A nanobody against a DUF3368 domain-containing protein, one mutant at a time

The target is a DUF3368 domain-containing protein, and the chain shown may be one domain of a larger one.

Target sequence: MISNTSPLILLSKLGKLAILKDLFNNITISKEVQEEVITPNRADAQTIQEAINQNWIKVKESKTKKDLGLGKGENSVILLAHEKKDTLIIDDAAGVKMARSLGIPILRTTSVFFLALKKNLINKEQTIKLLNKLIEEGYYIAPKHYTRLLDKLREK

The site considered here combines helix residues, among them Leu23, Arg100, Phe114, Leu115, Lys118, Lys119, His145 and Arg148, with a loop running from Gly103 to Arg108 and the nearby Lys85, Asp86 and Thr87. It is mostly basic, with greasy patches between the charges. No binding was measured for this document: the structures are computed, and every effect on affinity is a prediction.

The binder is a nanobody, which meets its target through three loops, CDR1, CDR2 and CDR3. Residues are numbered sequentially along each chain.

Starting binder: EVQLVESGGGLVQPGGSLRLSCAASGSISRFGFMAWYRQAPGKGRELVAGITPQFPPDYADSVKGRFTISRDNAKNTLYLQMNSLRPEDTAVYYCAFSRDYLGDYDDDKYWGQGTLVTVSS

The predicted pose of the binder on its target:
Amino acid sequence: MISNTSPLILLSKLGKLAILKDLFNNITISKEVQEEVITPNRADAQTIQEAINQNWIKVKESKTKKDLGLGKGENSVILLAHEKKDTLIIDDAAGVKMARSLGIPILRTTSVFFLALKKNLINKEQTIKLLNKLIEEGYYIAPKHYTRLLDKLREK
Amino acid sequence: EVQLVESGGGLVQPGGSLRLSCAASGSISRFGFMAWYRQAPGKGRELVAGITPQFPPDYADSVKGRFTISRDNAKNTLYLQMNSLRPEDTAVYYCAFSRDYLGDYDDDKYWGQGTLVTVSS
């Protein structure tokens, strides 16, 4: 499982970064994503650095250096996910479009909460609370996607 | 680009069994989410069963213990084994494949044409 920058920052801000360890045992990021998430004097950066030090967030570098026309972090993790034939956690529309065109399975930050619900790591009430906090942090969810997420909660 | 073809539908008596197949034109190992949906006359399309990599299959409550979803990567085929069929299982059954890991977004799904299952005496 490979992750872009924003899923790490958002989950760290919500105090839920460890959900990724519980779901996947470890995740991989690029060196470019590491640089983007490590900002001095931020609590979310410290939490992510601790996960790197504990070796459950692994840092790797893609061997391919092709320019996909994206931000450095997104570009690097799309190349890395393609090389490793792995799933990518990514939210940005341009990044999602590029990953999909390369046949890379994607996971969005909201989907992490639904996987956690499936594994009984969180309950329905916690899932709704986390979705709402995610929106409060500036995460964009299209109205049709939000409705669909609420419908999934009714199914289970 | 990716084409999905369902087969195995038909008329069956209550308590009977059917096995649905969904053949893909490409490798199914490149998809995150694969599922069977159904649509009864006058109703919306509902999830029946889904496969997410690394997790147990997911089932609608109405089919748990009766239906089994499975895949065969070598044959590029998704299956739905339907046992103990009931009249309320009558619907058009669709397979869906998504590059989205959970299939959360309809825009990212590929759909088959559907196969009719009728459960009647």
């Amino acid at each position: 499982m490979i992750s872009n920058t924003s899923p790490l920052i958002l989950l760290s801000k919500l105090g839920k970064l460890a959900i990724l360890k519980d779901l996947f045992n470890n995740i991989t990021i690029s060196k470019e994503v590491q640089e983007e998430v490590i900002t001095p004097n931020r609590a979310d950066a410290q939490t992510i650095q601790e996960a790197i030090n504990q070796n459950w967030i692994k840092v790797k570098e893609s061997k391919t250096k092709k320019d996909l026309g994206l931000g450095k972090g997104e570009n690097s993790v799309i190349l890395l996910a393609h090389e490793k034939k792995d799933t990518l956690i990514i939210d940005d529309a341009a990044g999602v479009k590029m990953a999909r065109s390369l046949g890379i399975p994607i996971l969005r930050t909201t989907s992490v909460f639904f996987l956690a619900l499936k594994k009984n790591l969180i309950n329905k009430e916690q899932t709704i609370k986390l979705l709402n906090k995610l929106i409060e942090e500036g995460y964009y969810i299209a109205p049709k996607h939000y409705t669909r997420l609420l419908d999934k909660l009714r199914e289970k | 680009e990716v084409q999905l073809v369902e087969s195995g539908g038909g008329l069956v008596q209550p308590g009977g069994s059917l096995r649905l197949s969904c053949a893909a034109s490409g490798s199914i190992s490149r998809f995150g989410f694969m599922a069977w949906y159904r649509q009864a006359p006058g109703k919306g399309r509902e999830l029946v069963a889904g496969i997410t990599p690394q997790f147990p299959p997911d089932y609608a409550d109405s089919v748990k213990g009766r239906f089994t979803i499975s895949r065969d990567n070598a044959k590029n085929t998704l299956y739905l084994q339907m046992n103990s069929l009931r009249p309320e299982d009558t619907a058009v059954y669709y397979c869906a494949f998504s590059r989205d890991y959970l299939g959360d977004y309809d825009d990212d799904k590929y759909w088959g044409q559907g196969t009719l299952v009728t459960v009647s005496s």

The modelling gave no reliable placement for this starting binder, so its contacts are unknown. It was the first parent, meaning the best design so far. Each mutant was compared with the parent of its moment and replaced it only if predicted to be better.

The first mutant carried D104S/D106L, two swaps in CDR3. What the two aspartates touched could not be seen. In comparison to the parent, the binder carrying D104S/D106L showed a predicted loss of affinity for the target, and the parent stayed. The mutant had no dependable pose either. Removing two negative charges that could face a basic surface may have contributed.

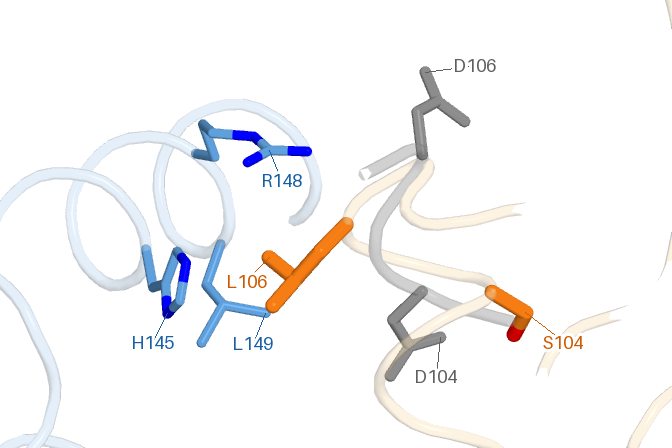
D104S/D106L near target His145, Arg148 and Leu149 (blue), with the old side chains in gray and the new ones in orange. Only one of the repeated predictions is pictured each time, with dashes for its possible hydrogen bonds; only those that persist from model to model count as bonds in the text.

Next came D58S/Y101R/Y105R, one swap in CDR2 and two in CDR3, again with no known contacts for the old residues. As a result of D58S/Y101R/Y105R, affinity toward the target was predicted to be lost, and the parent was kept. No trustworthy contacts appeared. A likely factor is charge: the swaps removed an acid and added two arginines against a site already rich in arginine and lysine.

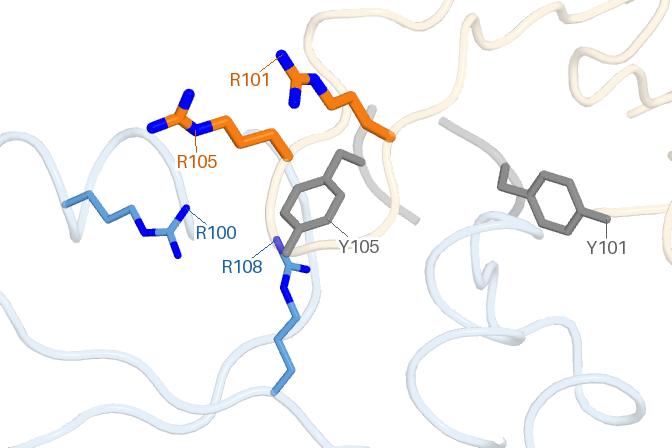
Y101R/Y105R near target Arg100 and Arg108.

The mutant D104Y/Y105F changed two neighbors in CDR3, whose earlier contacts were still unresolved. Record for D104Y/Y105F. Predicted outcome: gain of affinity. Both swaps were carried forward in a new parent. The model now had a readable interface. Binder Tyr104 packed against target Phe114, Leu149 and Lys152, and its backbone hydrogen-bonded to Arg148. Binder Phe105 lay against target Arg108, His145 and Arg148. Aromatic rings probably suit this mix of greasy and basic side chains, though the two swaps were not separated.

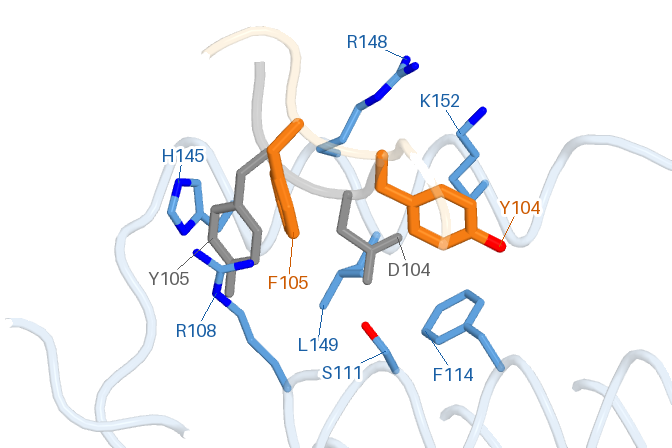
D104Y/Y105F among target Arg108, Ser111, Phe114, His145, Arg148, Leu149 and Lys152.

In F55D/F105Y, the CDR2 residue Phe55 had packed on target Leu23, Leu115 and Lys119, while CDR3 Phe105 had packed on Arg108, His145 and Arg148. Following F55D/F105Y, this binder was expected to bind the target less tightly, so the parent stayed. The clear placement disappeared. Aspartate could face Lys119 but offers little to the two leucines, which may explain part of the loss; the share due to F105Y is unknown.

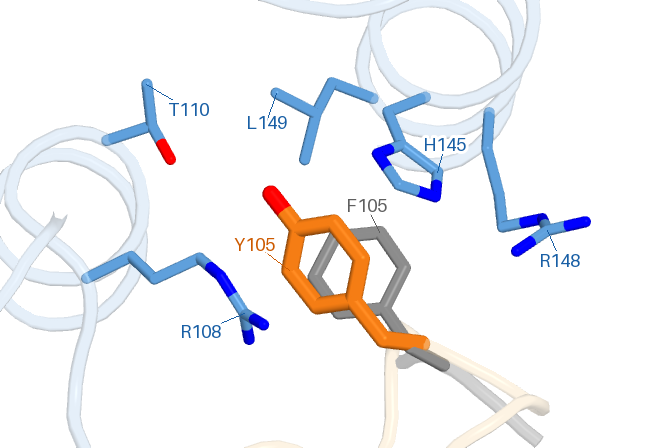
F105Y near target Arg108, Thr110, His145, Arg148 and Leu149.

The pair S29G/Q54G trimmed two loop residues. Ser29 in CDR1 only grazed target Pro105, and Gln54 in CDR2 had slight contact with Phe24 and Lys119. Status of S29G/Q54G: predicted affinity greatly improved over the parent. Both glycines were carried forward. They themselves made only faint contacts, with target Gly103 and Lys119. The visible gain was at binder Arg30, whose side chain now hydrogen-bonded to the backbone of target Lys85 and Asp86 and packed on Asp86. Tyr101 lost its packing on Leu115, and Phe105 its packing on Arg108. Smaller neighbors may have let the loops settle differently, but the contacts do not prove it.

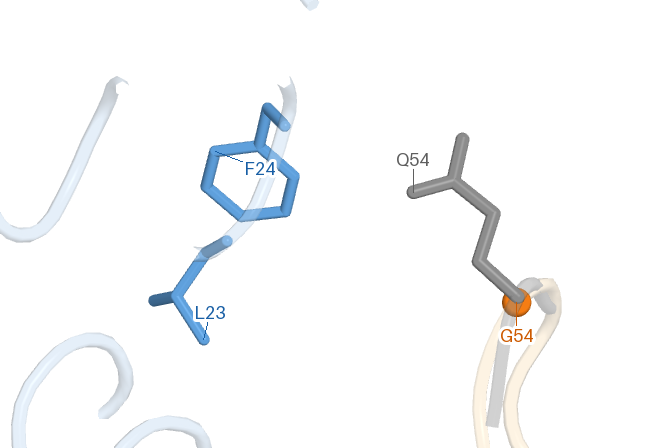
Q54G near target Leu23 and Phe24.

The mutant P56L/D100E/D108E touched CDR2 and CDR3. Pro56 brushed target Lys118, Asp100 formed salt bridges with Arg100 and Arg108 and packed on Ile106, and Asp108 formed a salt bridge with Arg100. In comparison to the parent, the binder carrying P56L/D100E/D108E showed a large predicted loss of affinity for the target, and was dropped. Leu56 found no lasting contact, Glu100 kept only the Arg108 salt bridge, and Glu108 merely grazed Arg100. The whole pose shifted, and Arg30 lost its bonds to Lys85 and Asp86. Glutamate keeps the charge but is longer, so it may fit these arginines less well.

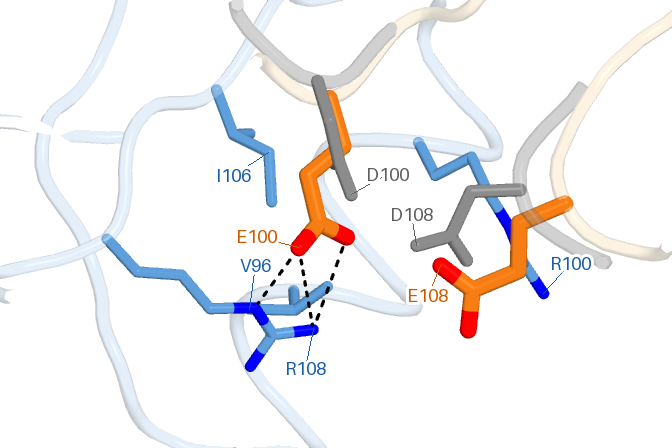
D100E/D108E near target Val96, Arg100, Ile106 and Arg108.

With F33W/T52R/R99L, all three loops changed. Phe33 in CDR1 and Thr52 in CDR2 had no steady contact. Arg99 in CDR3 packed on target Arg100 and Gly103 and paired backbone to backbone with Ile106. As a result of F33W/T52R/R99L, predicted affinity toward the target was neither gained nor lost, and the parent was retained. Leu99 kept those contacts and added Pro105. Trp33 touched nothing steadily, and Arg52 sat near the like-charged Lys118. Asp100 lost its salt bridge with Arg100, and Leu102 its packing on Leu115. Gains and losses may simply have balanced.

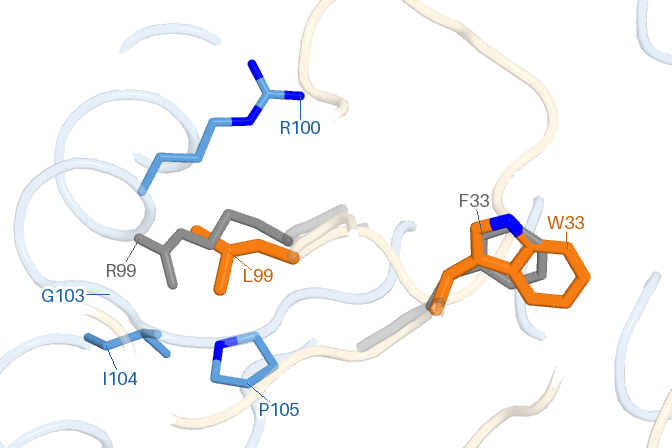
F33W/R99L near target Arg100, Gly103, Ile104 and Pro105.

The mutant Y101H/L102H altered the middle of CDR3. Tyr101 packed on target Met1, Thr87, Pro105 and Leu107 and paired by backbone with Ile106; Leu102 packed on Ser111, Phe114 and Leu115. Record for Y101H/L102H. Predicted outcome: large loss of affinity. The parent stayed. No dependable pose remained. Histidine is more polar than leucine and smaller than tyrosine, a probable handicap in a largely greasy pocket.

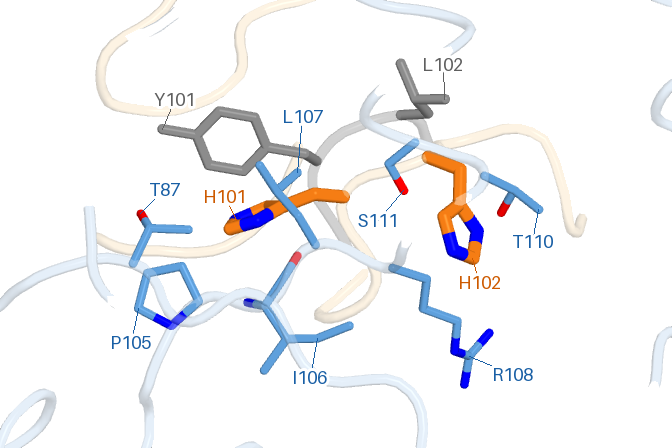
Y101H/L102H near target Thr87, Pro105, Ile106, Leu107, Arg108, Thr110 and Ser111.

In R30K/Y101V, Arg30 had bonded to the backbone of target Lys85 and Asp86, packed there and on Pro105, and paired by backbone with Gly103; Tyr101 had the contacts just described. Following R30K/Y101V, this binder was expected to bind the target far less tightly, and the parent was kept. Lys30 held no steady contact. Val101 kept the backbone pairing with Ile106 but packed only on Leu107. A new salt bridge from binder Asp106 to target Arg100 did not make up for this. Valine's small side chain probably cannot cover what tyrosine's ring did.

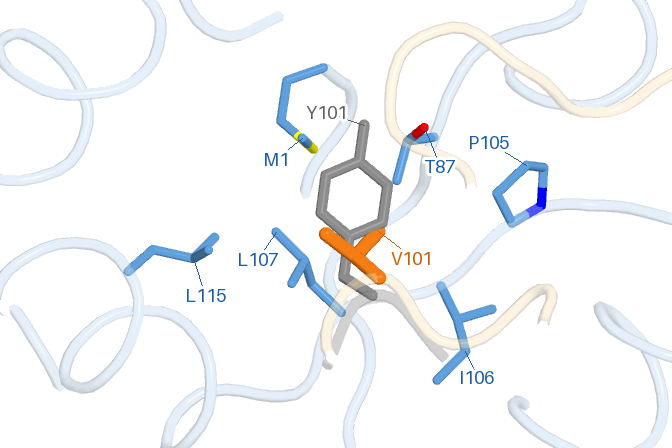
Y101V near target Met1, Thr87, Pro105, Ile106, Leu107 and Leu115.

The CDR3 mutant R99D/Y101F/Y104D replaced Arg99 and Tyr101, with contacts as before, and Tyr104, which packed on target Phe114, Leu149 and Lys152 with a backbone bond to Arg148. Status of R99D/Y101F/Y104D: predicted affinity strongly diminished versus the parent, which stayed. Asp99 gained a salt bridge with target Arg100, but Phe101 moved to Ser111 and Phe114, and Asp104 only grazed Arg148 and Lys152. The pose shifted and Arg30 lost its bonds. Aspartate at 104 has the right charge for the basic neighbors but no ring for Phe114 and Leu149, a likely part of the loss.

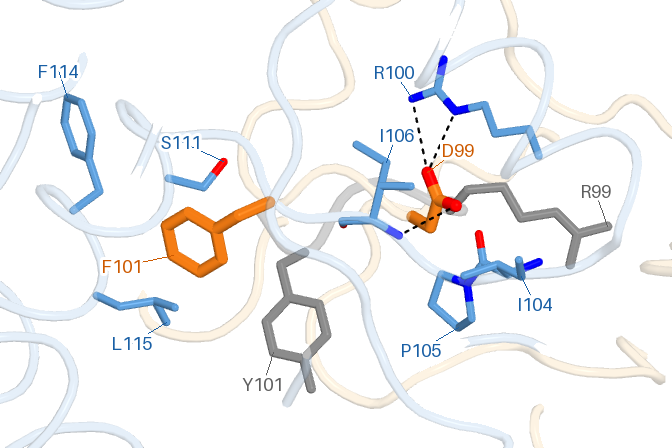
R99D/Y101F near target Arg100, Ile104, Pro105, Ile106, Ser111, Phe114 and Leu115.

In G29R/Y101P, Gly29 had only faint contact with target Gly103, while Tyr101 still filled its place among Met1, Thr87, Pro105 and Leu107. In comparison to the parent, the binder carrying G29R/Y101P showed a large predicted loss of affinity for the target, so neither swap was kept. No reliable contacts could be read. Proline lacks tyrosine's aromatic ring, which probably mattered, but Arg29 was not tested alone.

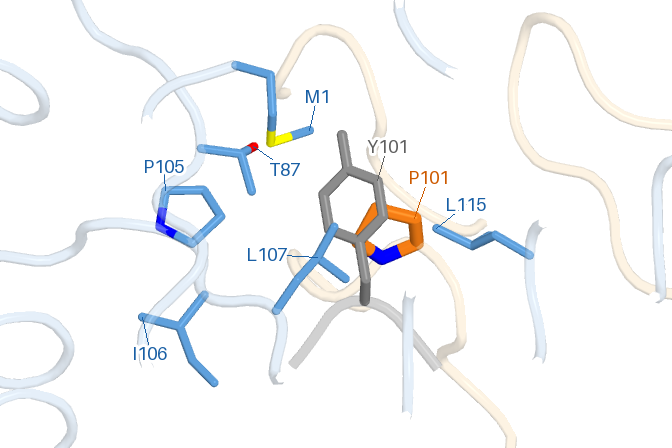
Y101P near target Met1, Thr87, Pro105, Ile106, Leu107 and Leu115.

The mutant I28V/Y104S paired a small trim in CDR1, where Ile28 grazed target Gly103, with removal of the Tyr104 ring in CDR3. As a result of I28V/Y104S, much affinity toward the target was predicted to be lost, and the parent stayed. Val28 made no steady contact. Ser104 kept the backbone bond to Arg148 but none of the packing on Phe114, Leu149 and Lys152. That backbone bond alone seems not to be enough without the ring.

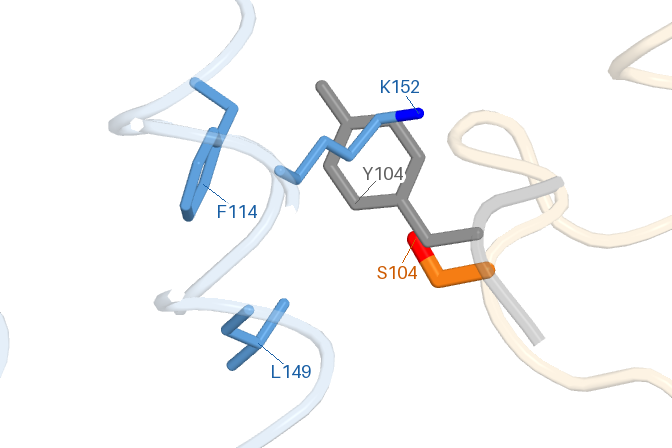
Y104S near target Phe114, Leu149 and Lys152.

In R99E/F105Y, Arg99 packed on target Arg100 and Gly103, and Phe105 now packed on His145, Arg148 and Leu149. Record for R99E/F105Y. Predicted outcome: large loss of affinity. The parent was kept. Glu99 formed a salt bridge with Arg100, but Tyr105 packed only on Arg108, the pose shifted, and Arg30 lost its bonds to Lys85 and Asp86. Tyrosine's added hydroxyl may suit the spot beside Leu149 less well than plain phenylalanine.

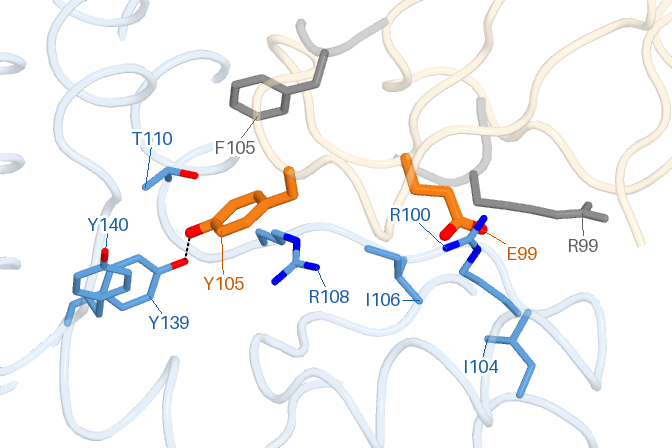
R99E/F105Y near target Arg100, Ile104, Ile106, Arg108, Thr110, Tyr139 and Tyr140.

The mutant F31Y/Y101M changed CDR1 Phe31, which grazed target Pro105, and once more Tyr101. Following F31Y/Y101M, this binder was expected to bind the target far less tightly, and the parent stayed. Tyr31 only brushed Asp86 and Thr87. Met101 still packed on Thr87 and Leu107 but lost Met1, Pro105 and the backbone pairing with Ile106, while Arg30 lost its bonds too. Methionine is greasy but not aromatic, so grease alone may not serve here.

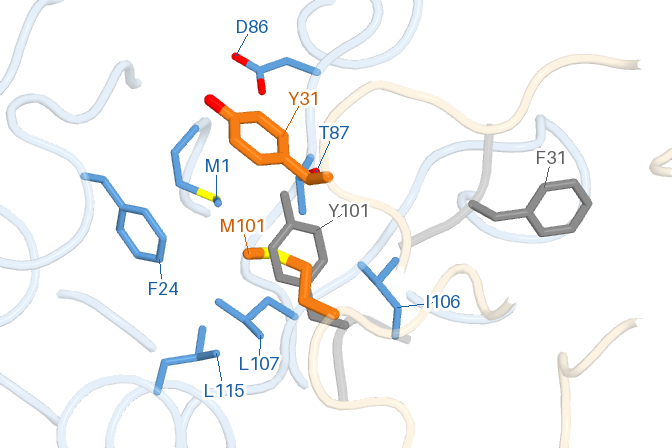
F31Y/Y101M near target Met1, Phe24, Asp86, Thr87, Ile106, Leu107 and Leu115.

T52R/G54Q/R99L brought back two swaps seen earlier alongside F33W, and returned position 54 to its original glutamine. Thr52 had no steady contact, Gly54 grazed target Lys119, and Arg99 packed on Arg100 and Gly103. Status of T52R/G54Q/R99L: predicted affinity improved over the parent. All three were carried forward. Leu99 again added Pro105, Pro56 packed on Lys119, Tyr101 regained Leu115, and Tyr104 reached Lys118. Arg52 sat near like-charged Lys118, and Gln54 touched nothing steadily. Leucine at 99 probably helps by removing a positive charge beside Arg100, but why this trio did better than the one with F33W is not clear from the contacts.

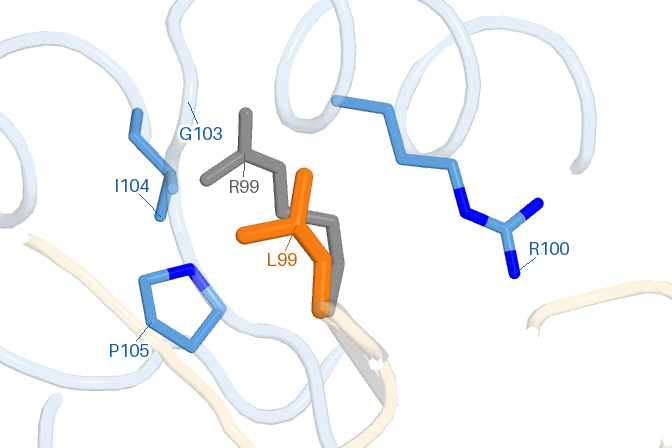
R99L near target Arg100, Gly103, Ile104 and Pro105.

In G32N/D108L, Gly32 of CDR1 grazed target Pro105, and Asp108 of CDR3 held salt bridges with Arg100 and Arg108. In comparison to the parent, the binder carrying G32N/D108L showed a large predicted loss of affinity for the target, and was set aside. Asn32 packed on Pro105, but Leu108 had no steady contact. Leucine cannot answer two arginines with charge, the likeliest reason.

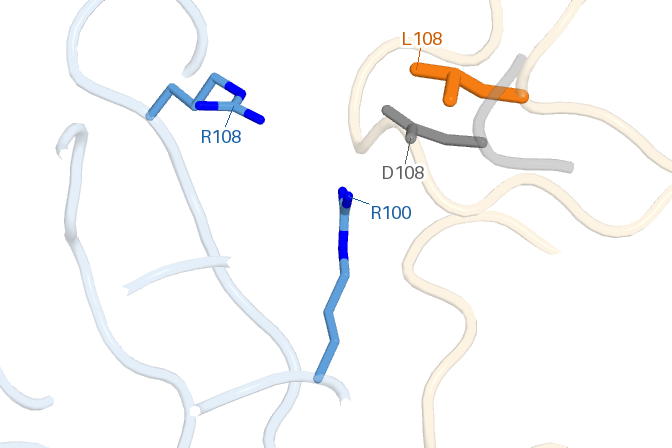
D108L near target Arg100 and Arg108.

The CDR1 mutant I28L/R30W replaced Ile28, which packed on target Gly103, and Arg30, which packed on Lys85 and Pro105 and bonded to the backbone of Asp86. As a result of I28L/R30W, predicted affinity toward the target was neither gained nor lost, so the parent was retained. Leu28 lost its contact. Trp30 kept the bond to Asp86 and spread over His82, Lys85, Asp86, Ile104 and Pro105. Its broad ring may have paid for losses elsewhere, including the Asp108 salt bridge with Arg108.

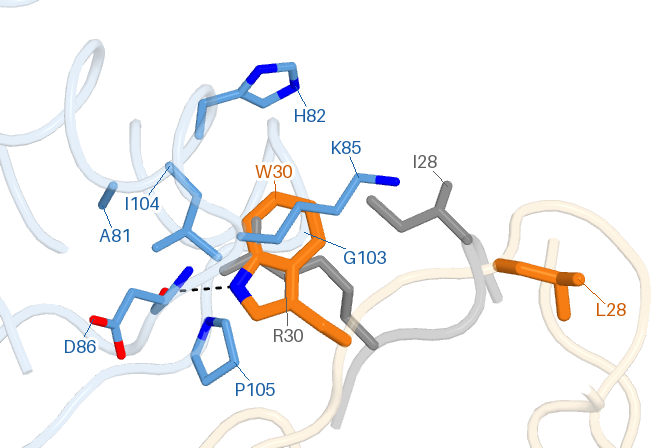
I28L/R30W near target Ala81, His82, Lys85, Asp86, Gly103, Ile104 and Pro105.

In D58N/L102V, Asp58 of CDR2 formed a salt bridge with target Lys118, and Leu102 of CDR3 packed on Ser111, Phe114 and Leu115. Record for D58N/L102V. Predicted outcome: large loss of affinity. The parent stayed. No dependable pose was left. Asparagine has no charge for Lys118, and valine is shorter than leucine; either could be to blame.

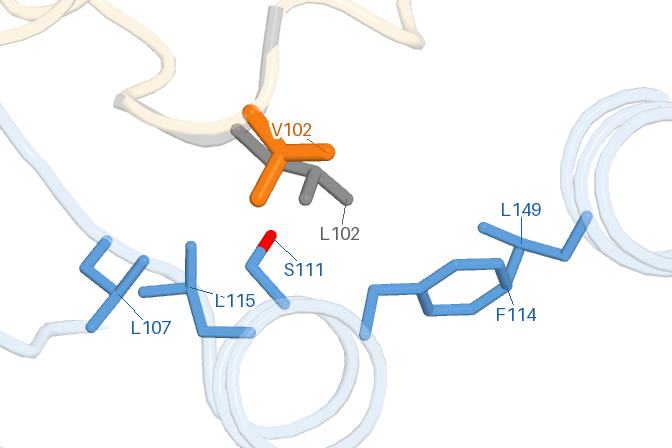
L102V near target Leu107, Ser111, Phe114, Leu115 and Leu149.

The best design overall is therefore the parent that took on T52R/G54Q/R99L. Relative to the starting binder it carries S29G/T52R/R99L/D104Y/Y105F, and its predicted affinity is far better.

Best binder: EVQLVESGGGLVQPGGSLRLSCAASGSIGRFGFMAWYRQAPGKGRELVAGIRPQFPPDYADSVKGRFTISRDNAKNTLYLQMNSLRPEDTAVYYCAFSLDYLGYFDDDKYWGQGTLVTVSS

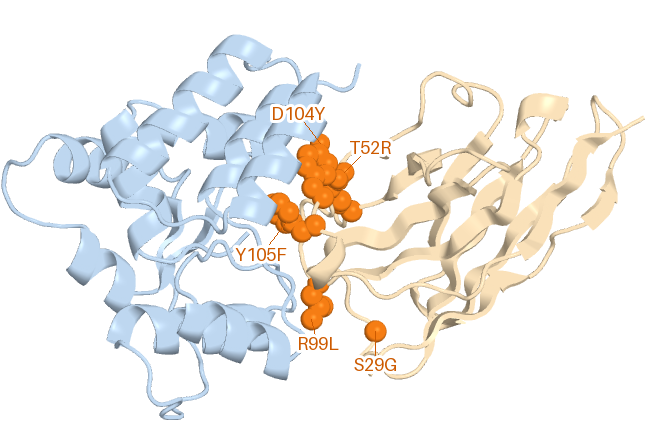
The whole modelled complex, target in pale blue and binder in pale orange, with the side chains that differ from the start as orange spheres.

What the predictions favor for this target is a CDR3 that alternates greasy and acidic side chains. Position 101 favors tyrosine, set among target Met1, Thr87, Leu107 and Leu115: every replacement tried there came out worse, though always with a companion swap. Position 102 favors leucine against Phe114 and Leu115, and 104 an aromatic ring against Phe114. Position 105 seems to prefer phenylalanine to tyrosine, and 99 accepts leucine. Aspartates at 100 and 108 answer target Arg100 and Arg108, and lengthening them to glutamate is best avoided. Asp107, never varied, bridges to Lys144.

In CDR2, Phe55 covers Leu115 and Lys119, and Asp58 pairs with Lys118. In CDR1, position 30 wants a side chain that reaches the backbone of Asp86; arginine and tryptophan both managed it, while lysine did not. The main things to avoid are extra positive charge in CDR3, loss of its acids, and small or polar side chains where the rings and Leu102 pack. Since most swaps were tested in company, these remain preferences rather than rules.